The surface this binder covers is mostly helical, with exposed hydrophobic side chains lying among glutamines and many lysines. It belongs to an ANR family transcriptional regulator from Enterobacterales, and the sequence used here may be just one domain of that protein.

Target sequence: MDKYHQFARIAVKAECDECYLTALQFWQKSIKTKEGYLHREWVNKRIEMCKNKIARKQKNSYQFYAK

The binder is an antibody Fv, which starts as: VH: EVQLVESGGGLVQPGGSLRLSCAASKFNLGVFGMNWVRQAPGKGLEWVGEIKSKEQGSTTHYAESVKGRFTISRDDSKNSLYLQMNSLKTEDTAVYYCARNHNDIDNETGAGNGLSPWGQGTTVTVSS VL: DIVMTQTPLSLSVTPGQPASISCKSSQSVEDDADTLLLNWVLQKPGQSPQRLIYEASNRDSGVPDRFSGSGSGTDFTLKISRVEAEDVGVYYCMQTLGNPTFGQGTKLEIK

Binder residues carry H: for the heavy chain or L: for the light chain, and target residues have no prefix. Numbering runs sequentially along each chain and follows no antibody scheme. Every structure and every verdict on binding is computed from a model, and none is measured. Each round is compared with the baseline, the best design up to that point.

What does H:E108N, in CDR-H3, do to affinity for the target? It has no discernible predicted effect. The starting design cannot be placed on the target with confidence, so there are no reliable contacts to assign to H:Glu108. In the variant, H:Asn108 makes no consistent contact. Removing this negative charge seems to matter little, and the starting design remains the baseline.

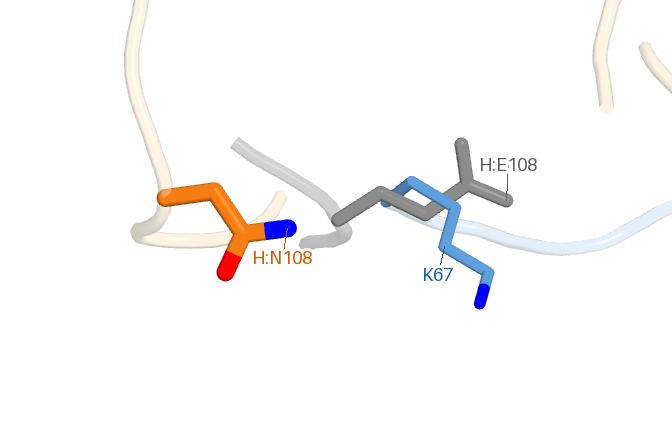
H:E108N is shown near target Lys67, with the old binder laid onto the new pose, the old side chain in gray, the new one in orange and the target in blue. Throughout, dashed lines are the polar contacts of just the one model drawn; some don't hold up in repeat predictions, and the text doesn't count them.

Which way does affinity move when H:F27L and H:F32Y are made together in CDR-H1? Neither way; it is predicted to stay about the same. One mutation replaces an aromatic ring with a smaller branched side chain, and the other adds a hydroxyl to a ring. The binding geometry is uncertain both before and after, so contacts cannot tell us what either does. The pair is not kept.

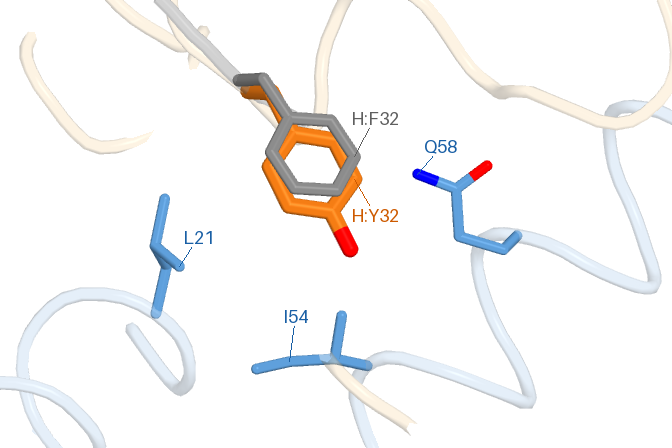
The H:F32Y mutation is shown with target Leu21, Ile54 and Gln58.

Is the variant with H:F27L alone a stronger binder? Yes, it is predicted to be stronger, and it becomes the baseline. The Fv now takes up a credible position, in which H:Leu27 only grazes Gln58 and Tyr62. Such light contact does not explain the gain, though leucine may help the loop sit better. Comparison with the previous round also suggests that H:F32Y cancels the benefit.

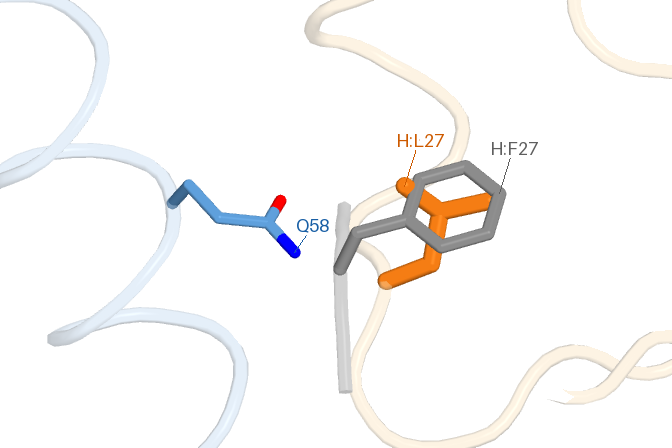
The H:F27L mutation is shown beside target Gln58.

Is L:D31N, in CDR-L1, deleterious to binding? Yes, the prediction is severely worse, and the aspartate stays. In the baseline L:Asp31 just brushes Lys29, yet with asparagine the model no longer settles on a binding mode. The two side chains are nearly the same size, so the lost negative charge is the likeliest cause. Attraction to a lysine-rich surface can act without close contact, although the contacts alone do not account for so large a drop.

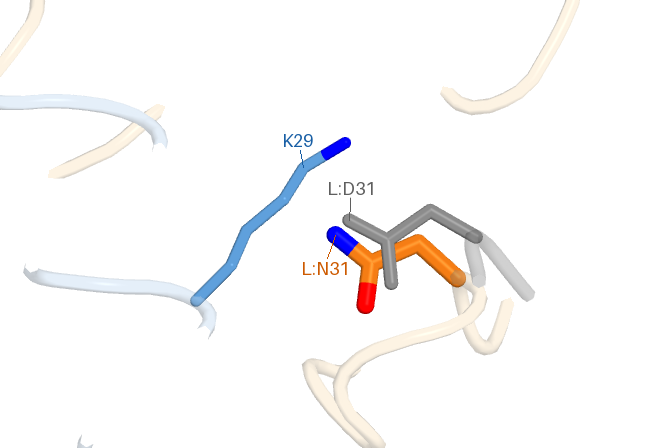
The L:D31N mutation is shown beside target Lys29.

Would the binder hold the target more firmly with L:D31Y? No, it is expected to hold far less firmly, and the baseline stands. The light touch of L:Asp31 on Lys29 again gives way to an uncertain placement of the whole Fv. Tyrosine offers much more surface than asparagine, but both are neutral and both fare badly, which fits a need for the charge of aspartate here.

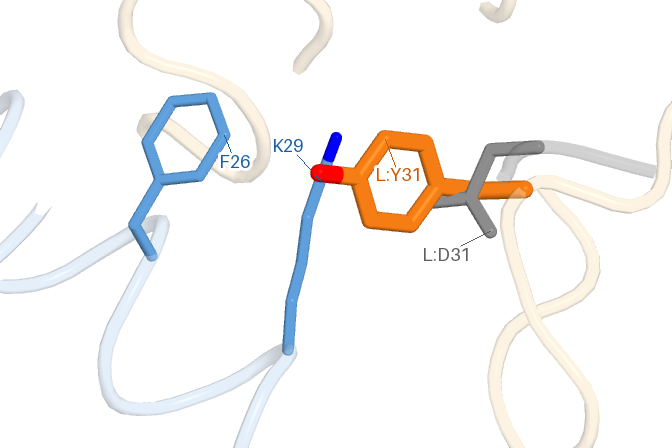
L:D31Y is shown with target Phe26 and Lys29, the variant laid onto the earlier design's pose.

How do H:V31Q in CDR-H1 and L:E55I in CDR-L2 together affect affinity? Predicted affinity falls sharply, and neither is kept. In the baseline H:Val31 rests against Lys57 and L:Glu55 forms a salt bridge with Lys32, whereas the variant has no dependable pose. The pair puts a polar group at a packing contact and a hydrocarbon at a charged one. Either could be costly, and this round cannot separate them.

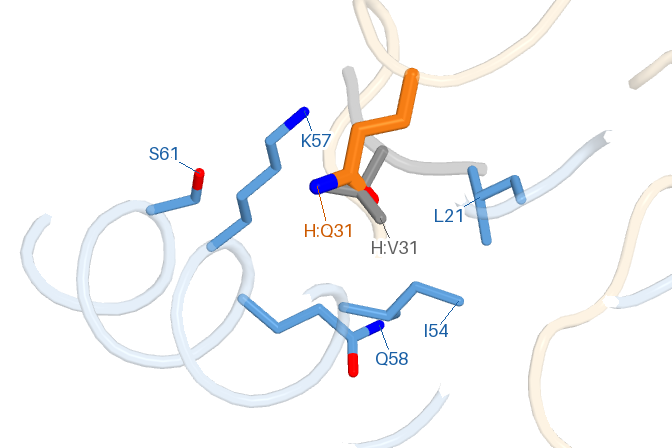
The H:V31Q mutation is shown with target Leu21, Ile54, Lys57, Gln58 and Ser61.

In which direction does L:E55D shift affinity? In neither; computed affinity is about unchanged, so the baseline keeps its glutamate. Aspartate has the same charge but is a methylene shorter, and the salt bridge to Lys32 disappears with no lasting contact in its place. That particular bridge therefore appears dispensable, at least while a negative charge stays in the neighborhood.

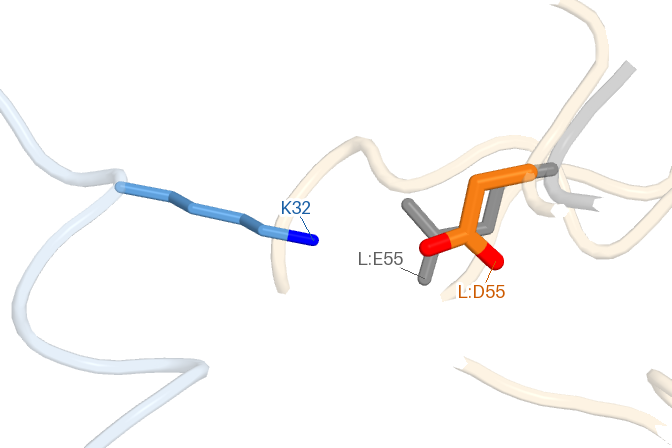
The L:E55D mutation is shown beside target Lys32.

Does H:N103V, in CDR-H3, make a stronger binder? Yes, the modelled binding is stronger, and this mutation joins H:F27L in the baseline. H:Asn103 lies against Leu21 and hydrogen bonds to Gln25, while valine keeps the Leu21 contact and gives up the bond. A plausible reading is that an exposed leucine is better served by a nonpolar neighbor. A hydrogen bond can be worth little when both partners must shed water to form it.

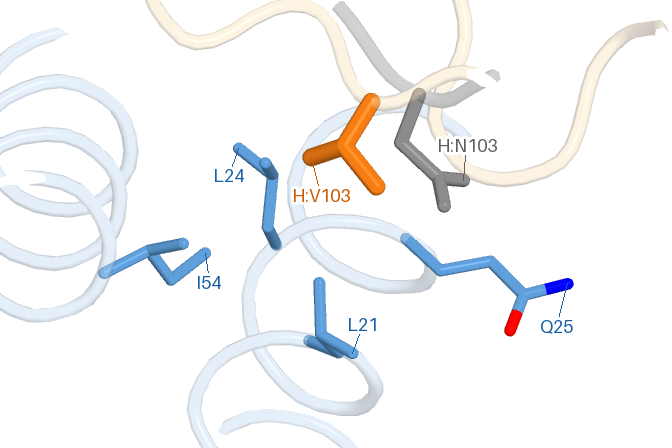
The H:N103V mutation is shown with target Leu21, Leu24, Gln25 and Ile54.

Is it deleterious to combine H:D104Y in CDR-H3 with L:E55T? Yes, predicted binding suffers greatly, and the baseline is unchanged. Beforehand, H:Asp104 forms a salt bridge with Lys51, as L:Glu55 does with Lys32. Afterward, the Fv cannot be reliably positioned. Taking acidic partners away from lysines in separate parts of the site is a reasonable explanation, but we cannot say how the loss divides between the mutations.

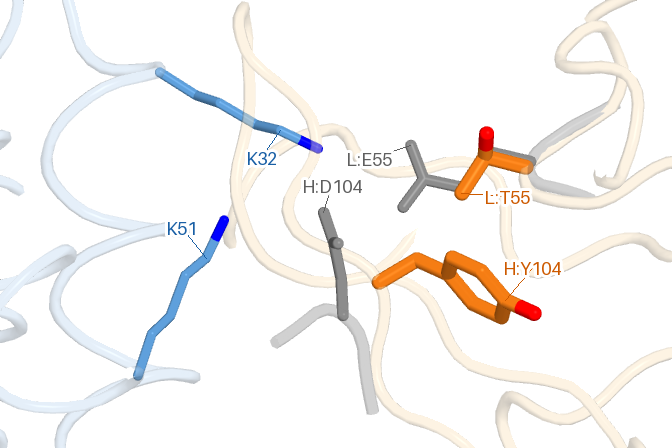
H:D104Y and L:E55T are shown with target Lys32 and Lys51, the variant laid onto the earlier design's pose.

Would the grip be firmer with H:F32Y made by itself on this baseline? No, it is predicted to be less firm, and phenylalanine stays. H:Phe32 lies against both Ile54 and Gln58, but tyrosine retains only Gln58. The added hydroxyl may be awkward beside a hydrophobic patch and push the ring off Ile54. This agrees with the earlier round in which tyrosine seems to offset H:F27L.

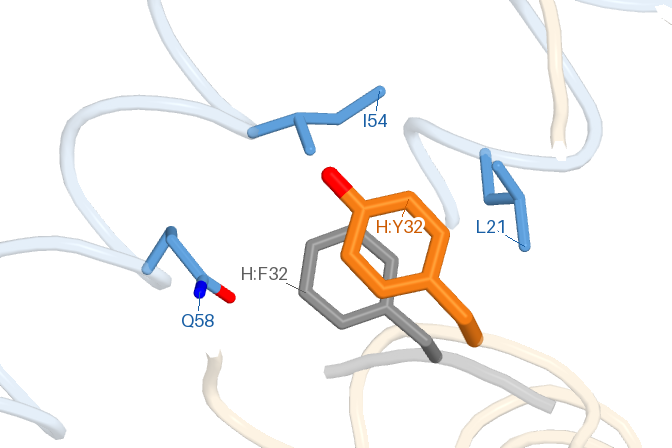
The H:F32Y mutation is shown among target Leu21, Ile54 and Gln58.

What effect does H:N28L, in CDR-H1, have on affinity? Computed affinity decreases, so the mutation is dropped. H:Asn28 sits against Gln58 and Ser61, with a backbone hydrogen bond to the former and a side-chain hydrogen bond to the latter. Leucine preserves the packing and the backbone bond but cannot bond to Ser61. Elsewhere, H:Lys26 loses its backbone hydrogen bond to Gln58 and H:Ile105 loses contact with Ala55, which suggests that the mutation disturbs the seating of more than one loop.

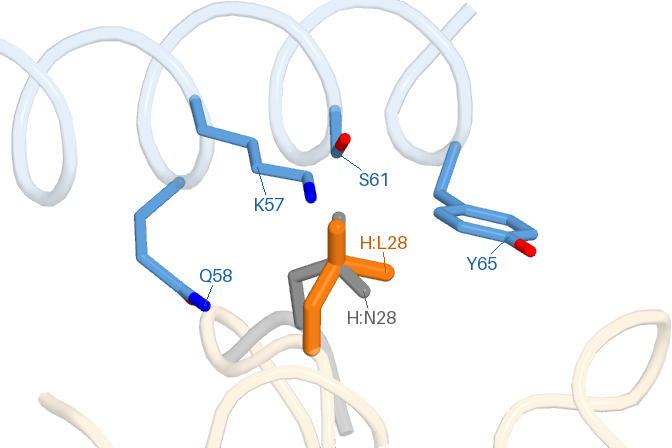
The H:N28L mutation is shown with target Lys57, Gln58, Ser61 and Tyr65.

Does H:Q56Y, in CDR-H2, send affinity up or down? Down, according to the prediction, and glutamine is retained. H:Gln56 hydrogen bonds to Thr22, whereas tyrosine leans on Thr22 and bonds to Gln25 instead. On paper that is a fair exchange, so the contacts do not readily explain the decline. Perhaps the original bond has better geometry, or the ring is harder to accommodate.

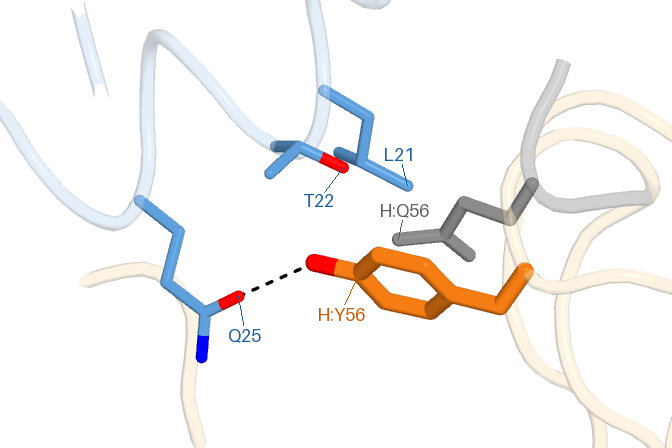
The H:Q56Y mutation is shown with target Leu21, Thr22 and Gln25.

Is the L:A33W variant, altered in CDR-L1, a stronger binder? No, it is predicted to be much weaker, and it is set aside. L:Ala33 tucks against Phe7 and Lys29, and with tryptophan no convincing complex emerges. A target phenylalanine might look like a natural partner for another ring, but if a methyl group already reaches it, there is probably no room for an indole.

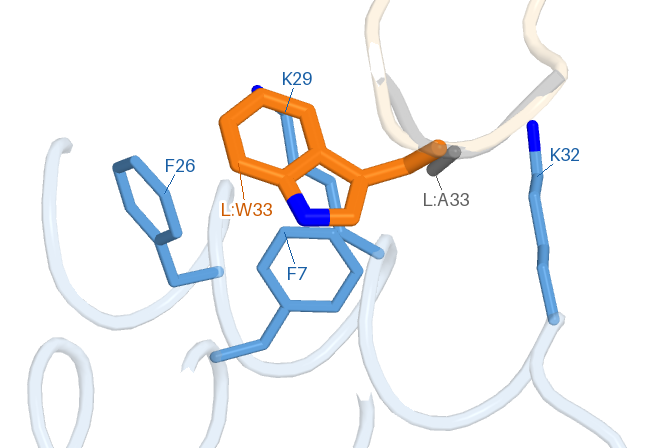
L:A33W is shown with target Phe7, Phe26, Lys29 and Lys32, the variant laid onto the earlier design's pose.

Are H:S53P in CDR-H2 and H:I105L in CDR-H3 deleterious as a pair? No, they are predicted to be advantageous, and both enter the baseline. H:Ser53 hardly reaches Leu21, while proline packs against it. H:Leu105 keeps the isoleucine's contacts with Ile54 and Ala55 and extends to Lys51, and neighboring H:Asp106 gains a backbone hydrogen bond to that lysine. Proline may add nonpolar contact and stiffen its loop, and leucine's different branching may fit the helix better. Neither is tested alone, so the credit belongs to the pair.

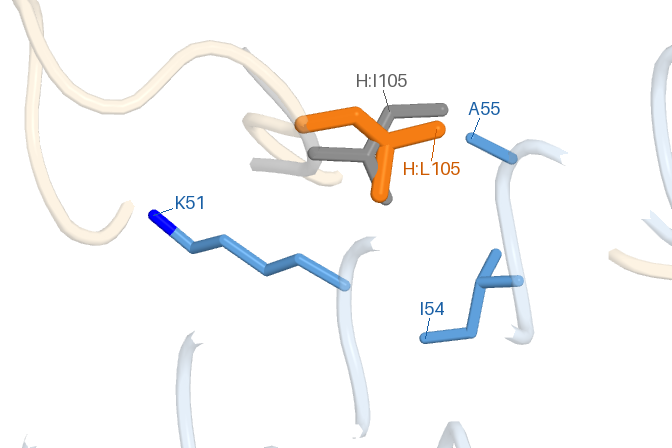
The H:I105L mutation is shown with target Lys51, Ile54 and Ala55.

Would L:D32W in CDR-L1, together with L:E55Q, hold the target more firmly? No, the modelled hold is far weaker, and neither is carried forward. L:Asp32 makes a backbone hydrogen bond to Lys3, nestles against Phe7 and Lys29, and forms a salt bridge with Lys29, while L:Glu55 pairs with Lys32. The variant has no well-defined position on the target. Lost charge at either site, or the bulk of tryptophan, could be responsible.

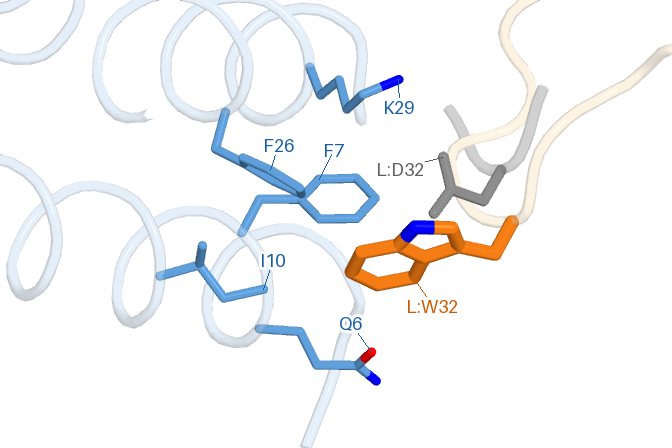
The L:D32W mutation is shown with target Gln6, Phe7, Ile10, Phe26 and Lys29.

The best design of the series carries H:F27L, H:S53P, H:N103V and H:I105L. It ranks far above the start in predicted binding, and its interface is modelled with moderate confidence.

Its sequence is: VH: EVQLVESGGGLVQPGGSLRLSCAASKLNLGVFGMNWVRQAPGKGLEWVGEIKPKEQGSTTHYAESVKGRFTISRDDSKNSLYLQMNSLKTEDTAVYYCARNHVDLDNETGAGNGLSPWGQGTTVTVSS VL: DIVMTQTPLSLSVTPGQPASISCKSSQSVEDDADTLLLNWVLQKPGQSPQRLIYEASNRDSGVPDRFSGSGSGTDFTLKISRVEAEDVGVYYCMQTLGNPTFGQGTKLEIK

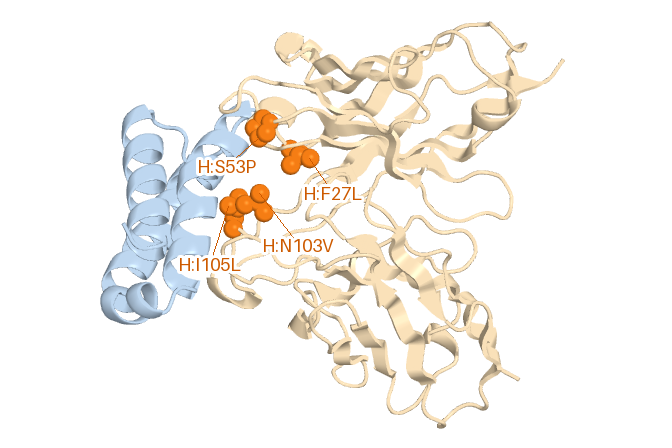
The whole final complex is shown with the target in pale blue, the binder in pale orange and the side chains that differ from the start as orange spheres.

What, then, does this target want from a binder? On the heavy chain, the predictions favor nonpolar side chains over the target's hydrophobic patches: H:Pro53 and H:Val103 on Leu21, H:Phe32 on Ile54, and H:Leu105 across Lys51, Ile54 and Ala55, with H:Val31 against Lys57. They also prefer H:Leu27 to phenylalanine, although it makes little direct contact.

Polar contacts surround this packing. H:Lys26 and H:Asn28 make backbone hydrogen bonds to Gln58, and in the final model H:Asp104 and H:Asp106 do the same with Lys51. H:Gln56 bonds to Thr22, as does H:Glu55, which is never varied and also engages the backbone of Tyr20, Leu21 and Thr22.

On the light chain, the predictions favor acidic and small residues facing the lysines: L:Asp31 and L:Asp32 near Lys29, L:Ala33 against Phe7, and L:Thr35 and L:Glu55 at Lys32, with aspartate an acceptable substitute for that glutamate. The case for charge is most direct at L:Asp31, since L:Asp32, L:Glu55 and H:Asp104 are neutralized only in paired mutations. The designs that rank best keep these acids, avoid bulky aromatics in this stretch of CDR-L1, and do not trade H:Phe32 or H:Gln56 for tyrosine or H:Asn28 for leucine.